The starting design was a helical minibinder of 68 residues, modelled with its first and third helices against an AsnC family transcriptional regulator from Cytophagales. All structures and outcomes here were computed predictions, untested by experiment.

Target sequence: MDKTDKALLRALQENAKLTNKELAAQLGLTITPVHERIKKLEREGYISHYSAVVNPQKVGLALHVFCSVSLKDHQKEFIEQFERDVMALEEVLECYHIGGQFDYLLKVMVKDMETYRMFVSQKLSELDNIGNVQSSFVMSEIKRSAGLPF

Starting binder sequence: SFEVLFRDMYQMEVKMSNPGQQRELEALYNRFRAAMNAARNASRKRQKAIFDKYFAQLFAMGKRFEAQ

On binder helix 1, L5 lay against target V120, M9 against target M113 and F137, and M12 against target L63, M113, F137 and M139. Binder M16 also reached M139, and binder D8 hydrogen-bonded to the backbone of target S135, in a strand.

On binder helix 3, F51, F55 and F59 together covered a helical stretch of the target bearing M113, E114 and R117. Binder D52 and R44 formed salt bridges with target R117 and E126, respectively, while binder K48 sat near the like charge of R117. Each candidate was compared with the baseline, the best design up to that point.

## Candidate 1: F2D

When F2D was applied to the binder, predicted binding went down. F2, near the start of helix 1, had made no consistent target contact, yet the variant could not be placed reliably. The contacts did not explain the loss.

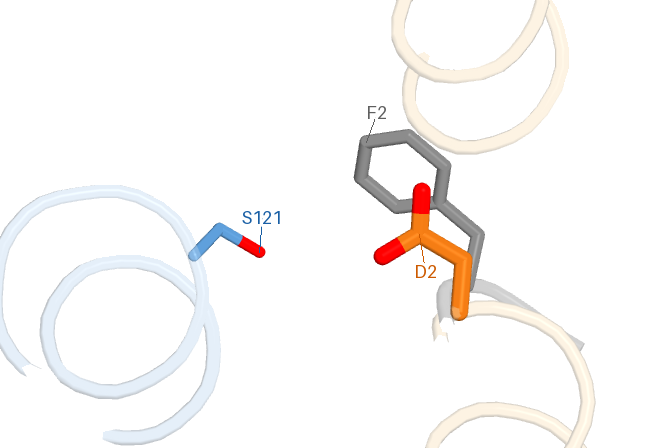
F2D near target S121, with the old side chain gray, the new one orange and the target residue blue. In every panel, a dashed line is a polar contact in that particular model; the discussion ignores those that don't recur across predictions.

## Candidate 2: L5V

When we introduced L5V, we saw looser predicted binding. Leucine had rested on target V120, whereas the valine variant had no dependable pose. Valine is shorter and less suited to helices, and either property could have mattered.

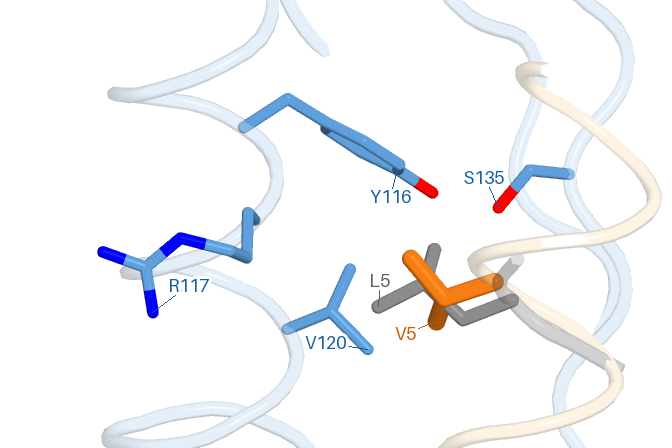
L5V laid onto the baseline pose, with target Y116, R117, V120 and S135.

## Candidate 3: M12Y

M12Y against the baseline gave the predicted advantage to the variant. Tyrosine kept methionine's target partners, L63, M113, F137 and M139. Elsewhere, binder K15 gained contact with target M139, and binder F59 left target M113. The broad ring may have filled this nonpolar patch more fully. M12Y was carried forward.

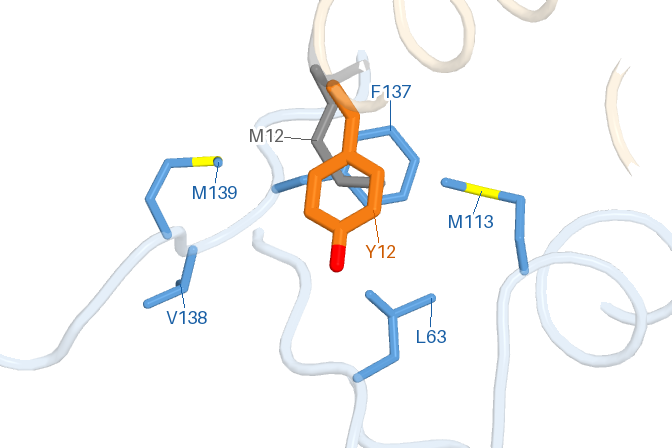
M12Y with target L63, M113, F137, V138 and M139.

## Candidate 4: M9Y and F59Y

In the variant with M9Y and F59Y, modelled binding was weaker than in the baseline. Y9 kept target M113 but lost F137, position 59 shifted from target E114 to M113, and binder Y12 lost target L63. Helix 1 may have been less well seated, but neither swap could be blamed alone.

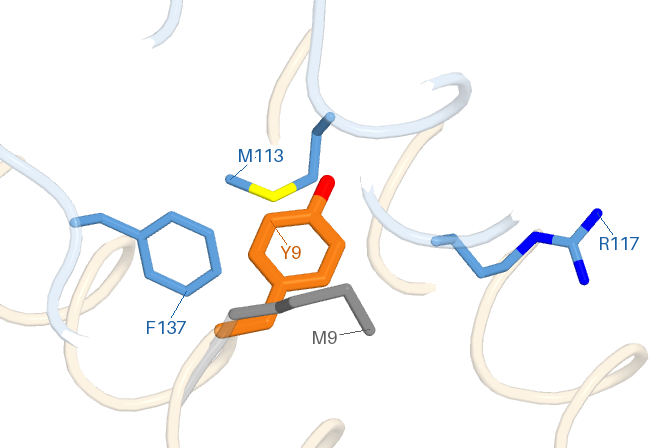
M9Y with target M113, R117 and F137.

## Candidate 5: R7F

With R7F applied, predicted binding stayed about flat. The arginine, on helix 1, had only grazed target Q134, and phenylalanine found no lasting partner. The position seemed peripheral, and the baseline kept R7.

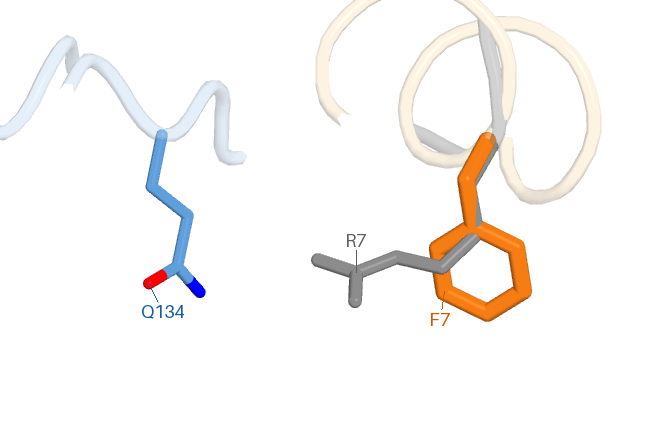
R7F with target Q134.

## Candidate 6: V4W and D8T

Introducing V4W and D8T gave far looser predicted binding. Binder V4 had brushed target V133 and Q134, and D8 had hydrogen-bonded to the target's S135 backbone. The variant had no reliable placement. Threonine may have broken that bond, or tryptophan may have crowded the strand, but the paired swaps left the cause open.

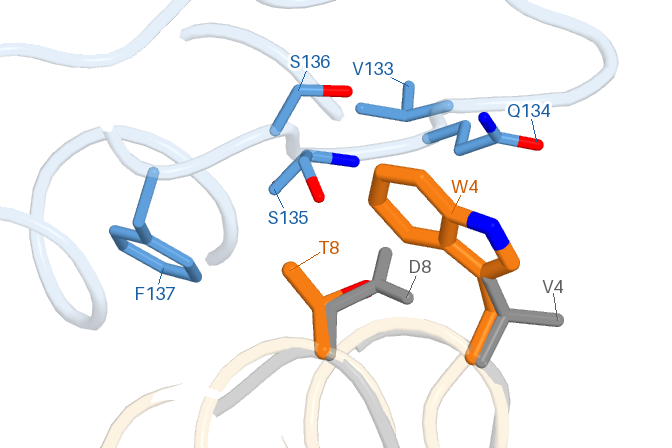
V4W and D8T laid onto the baseline pose, with target V133 through F137.

## Candidate 7: F2D and F51A

Set against the baseline, F2D with F51A held the predicted advantage. Position 2, previously without a steady partner, now formed a salt bridge with target R117. On helix 3, F51 had leaned on that arginine, which alanine hardly reached. Binder L5 and M9 gained contact with R117 and F59 regained target M113, while Y12 lost target L63 and F55 lost target M113 and E114.

Removing the ring may have let R117 settle against helix 1. F2D alone had hurt the starting design, so its effect may have depended on context, and F51A was never tried alone. Both swaps joined the baseline.

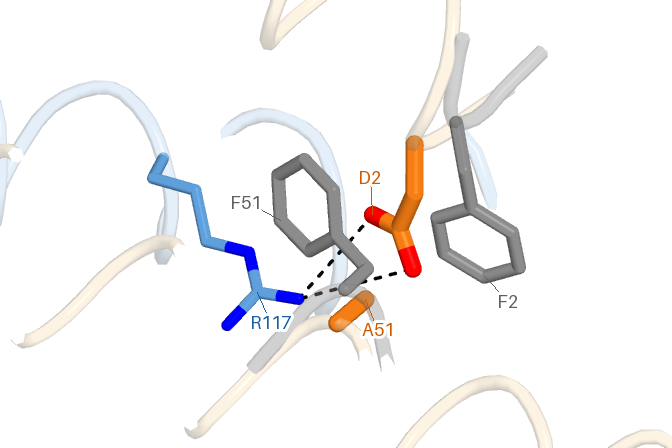
F2D and F51A with target R117.

## Candidate 8: M9L

The M9L variant was predicted to bind more weakly than the baseline. Methionine had touched target M113, Y116, R117 and F137. Leucine retained only M113 and F137, although binder Y12 recovered target L63. Since both side chains are nonpolar, the particular shape of leucine's forked tip may have been the difficulty.

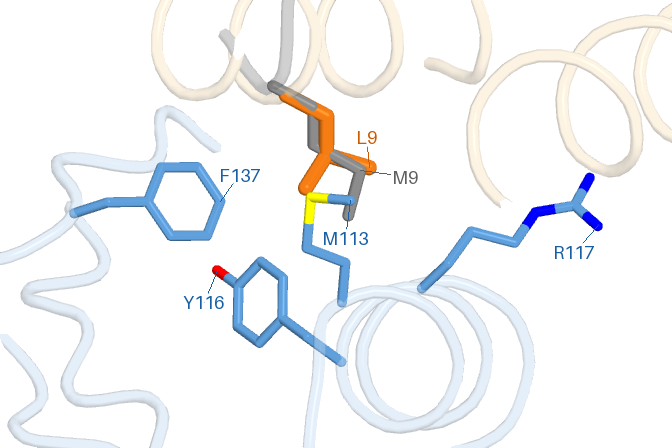
M9L with target M113, Y116, R117 and F137.

## Candidate 9: M9F

When M9F was applied, computed binding fell. Phenylalanine reached the same target residues as methionine, so the contacts offered no explanation. A rigid ring may simply have fitted the space less comfortably.

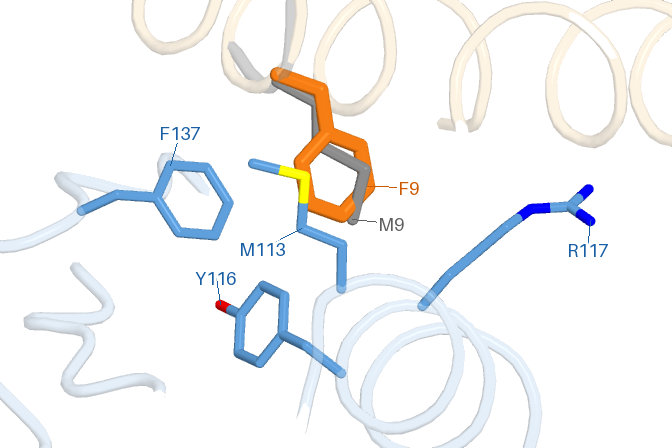
M9F with target M113, Y116, R117 and F137.

## Candidate 10: M9Q

On introducing M9Q, we saw much looser predicted binding. Methionine's seat among target M113, Y116, R117 and F137 gave way to an uncertain pose. Glutamine is similar in length, but burying its amide without hydrogen-bond partners is costly, which suggested that this site needed a nonpolar residue.

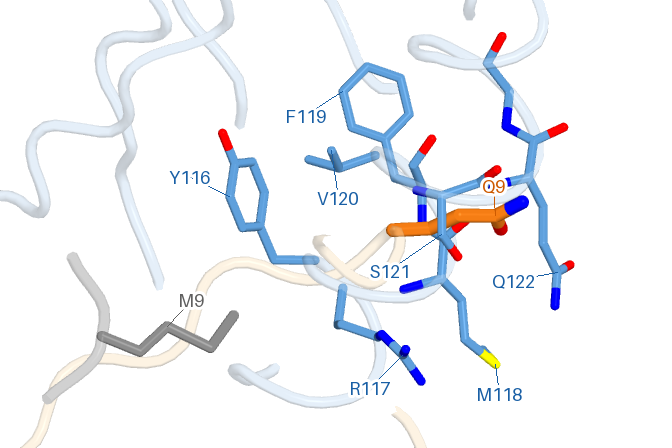
M9Q laid onto the baseline pose, with target Y116 through K123.

## Candidate 11: K15G

K15G against the baseline was roughly a tie in predicted binding. The lysine, on helix 1, had lain against M139 in a target loop, and glycine scarcely touched it. That contact apparently added little, and the swap was not kept.

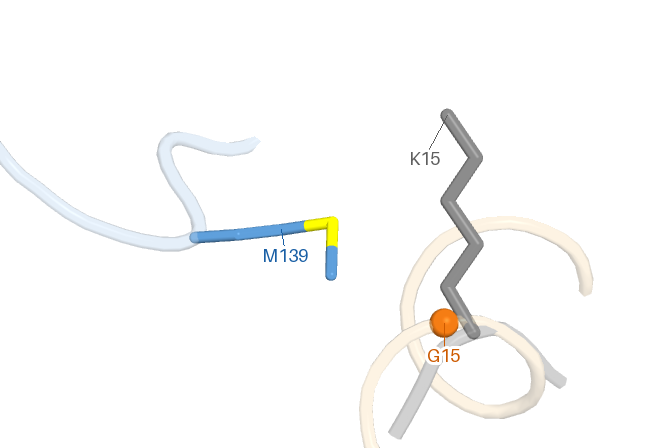
K15G with target M139.

## Candidate 12: F59N

In the F59N variant, the modelled hold on the target was weaker. The helix 3 ring had spanned target M113, E114 and R117, whereas asparagine only skimmed E114. Binder D2 also lost its salt bridge with R117. The ring probably supplied nonpolar cover and helped position that arginine.

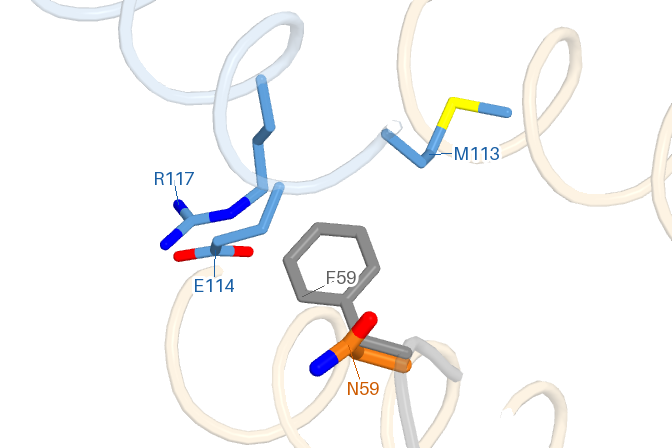
F59N with target M113, E114 and R117.

## Candidate 13: L5F

Applying L5F sent predicted binding sharply down. Leucine had nestled against target Y116, R117 and V120, but phenylalanine retained only V120. Together with the earlier valine result, this suggested a closely fitted site that suited neither a smaller nor a bulkier side chain.

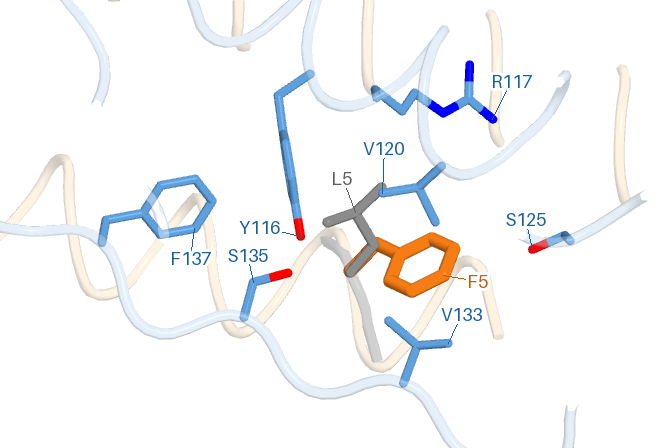
L5F with nearby target residues, including Y116, R117 and V120.

## Candidate 14: M9I

When we introduced M9I, predicted binding held about steady. Isoleucine kept target M113 and F137 and gave up Y116 and R117. Leucine had done the same and fared worse, so those lost contacts could not by themselves explain the results, and finer differences in shape probably mattered. M9 stayed in the baseline.

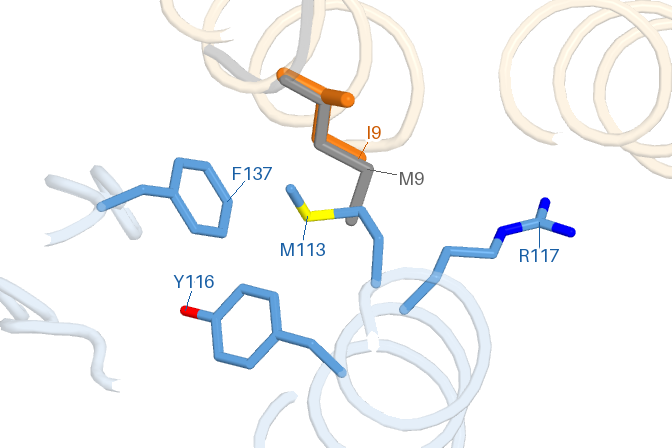
M9I with target M113, Y116, R117 and F137.

## Candidate 15: E13Y

Between E13Y and the baseline, the predicted advantage went to the variant. Glutamate, on helix 1, had made only glancing contact with target M113, while tyrosine settled against it. An aromatic face likely suited the nonpolar methionine better than a charged group did. E13Y was carried forward.

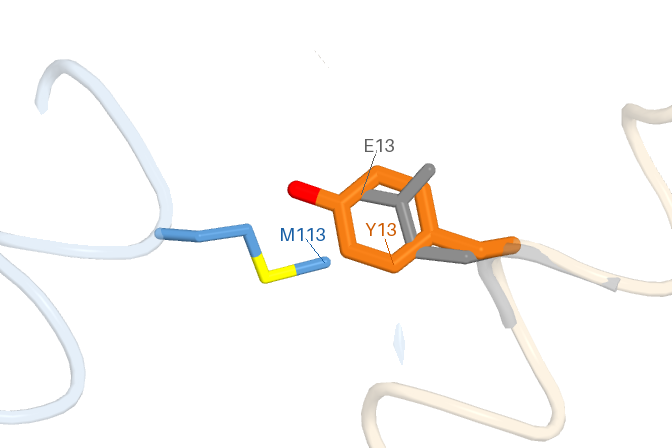
E13Y with target M113.

## Candidate 16: F59D

In the F59D variant, computed binding was weaker than in the baseline. The ring's packing against target M113, E114 and R117 was replaced by a negative charge near the likewise negative E114, and binder D2 lost its bridge to R117. Repulsion may have added to the cost of removing the ring.

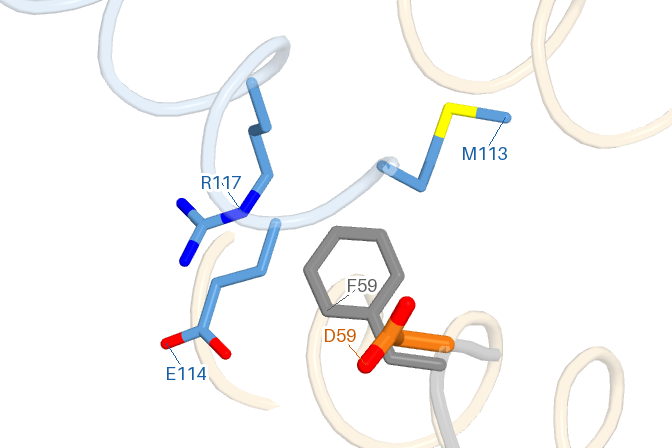
F59D with target M113, E114 and R117.

## Candidate 17: F59S

With F59S applied, predicted binding dropped. Of the ring's contacts, serine kept just a faint one with target E114, and the bridge from binder D2 to target R117 vanished again. As neutral and charged replacements alike had lost ground, the missing ring was the likeliest common cause.

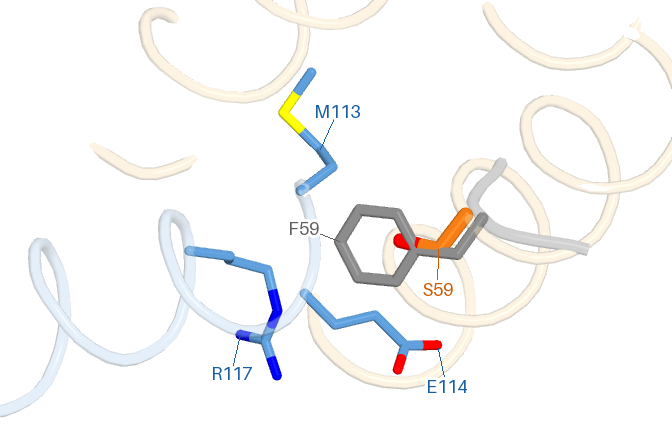
F59S with target M113, E114 and R117.

## Candidate 18: D2Q

Introducing D2Q left predicted binding about level. Glutamine replaced the salt bridge to target R117 with a hydrogen bond, suggesting that a neutral polar partner was enough in this setting. The baseline kept D2.

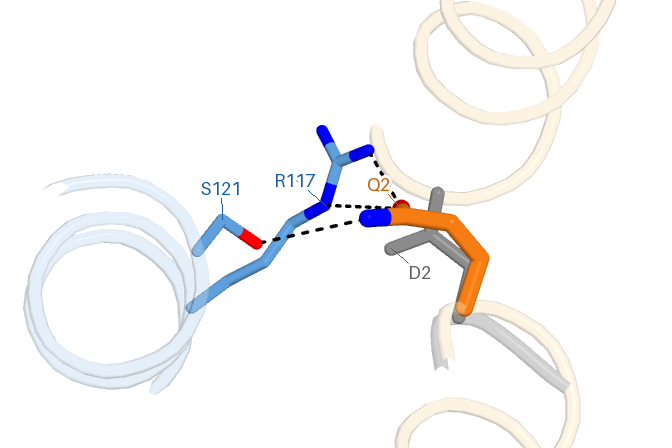
D2Q with target R117 and S121.

## Candidate 19: D52P and F55W

Comparing D52P plus F55W with the baseline gave the predicted advantage to the baseline. Proline lost aspartate's salt bridge with target R117 and made no stable contact, while tryptophan rested on R117 as phenylalanine had. The lost bridge or a proline distortion of helix 3 could have been responsible, though neither swap was tested separately.

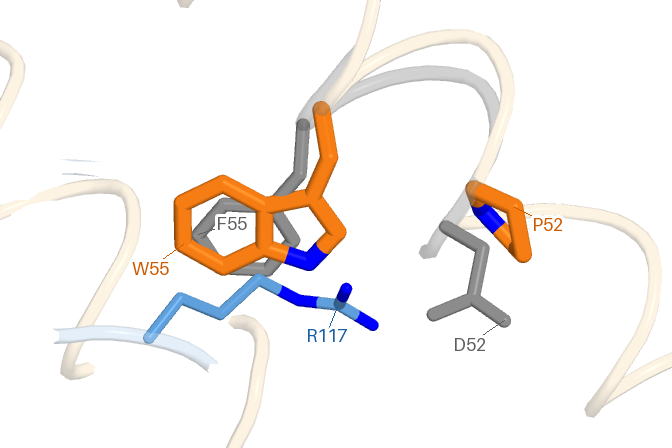
D52P and F55W with target R117.

## What the target wanted

The best design overall was candidate 15, which carried F2D, M12Y, E13Y and F51A. It was predicted to bind far better than the start, and its interface was modelled with confidence.

Final binder sequence: SDEVLFRDMYQYYVKMSNPGQQRELEALYNRFRAAMNAARNASRKRQKAIADKYFAQLFAMGKRFEAQ

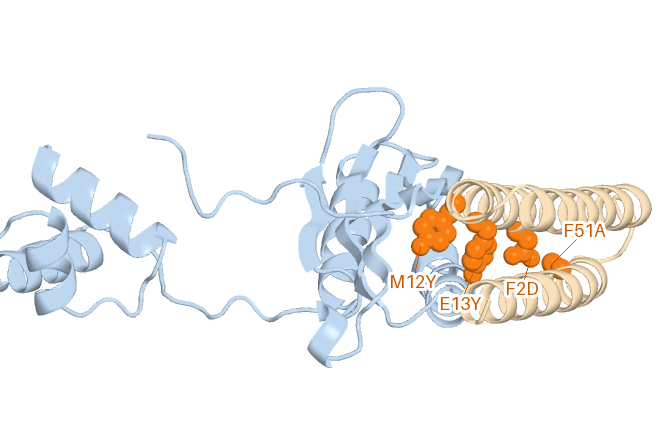
The final complex, with the target pale blue, the binder pale orange and side chains that differ from the start as orange spheres.

The predictions favored a closely fitted nonpolar face on binder helix 1. That meant leucine at position 5 against target Y116, R117 and V120, methionine or isoleucine at 9 against target M113 and F137, and tyrosines at 12 and 13 over the patch around M113. Binder D8 kept its hydrogen bond to the target's S135 backbone, although its contribution was never isolated.

Around target R117, they favored aspartate or glutamine at binder position 2 in the company of alanine at 51, with D52 and F55 retained and the F59 ring spanning target M113, E114 and R117. Binder positions 7 and 15 tolerated the swaps tried.

The predictions argued against valine or phenylalanine at binder position 5, leucine, phenylalanine and especially glutamine at 9, and small polar or acidic residues at 59. They also disfavored F2D alone in the starting design, and the pairs M9Y with F59Y, D52P with F55W and, most strongly, V4W with D8T.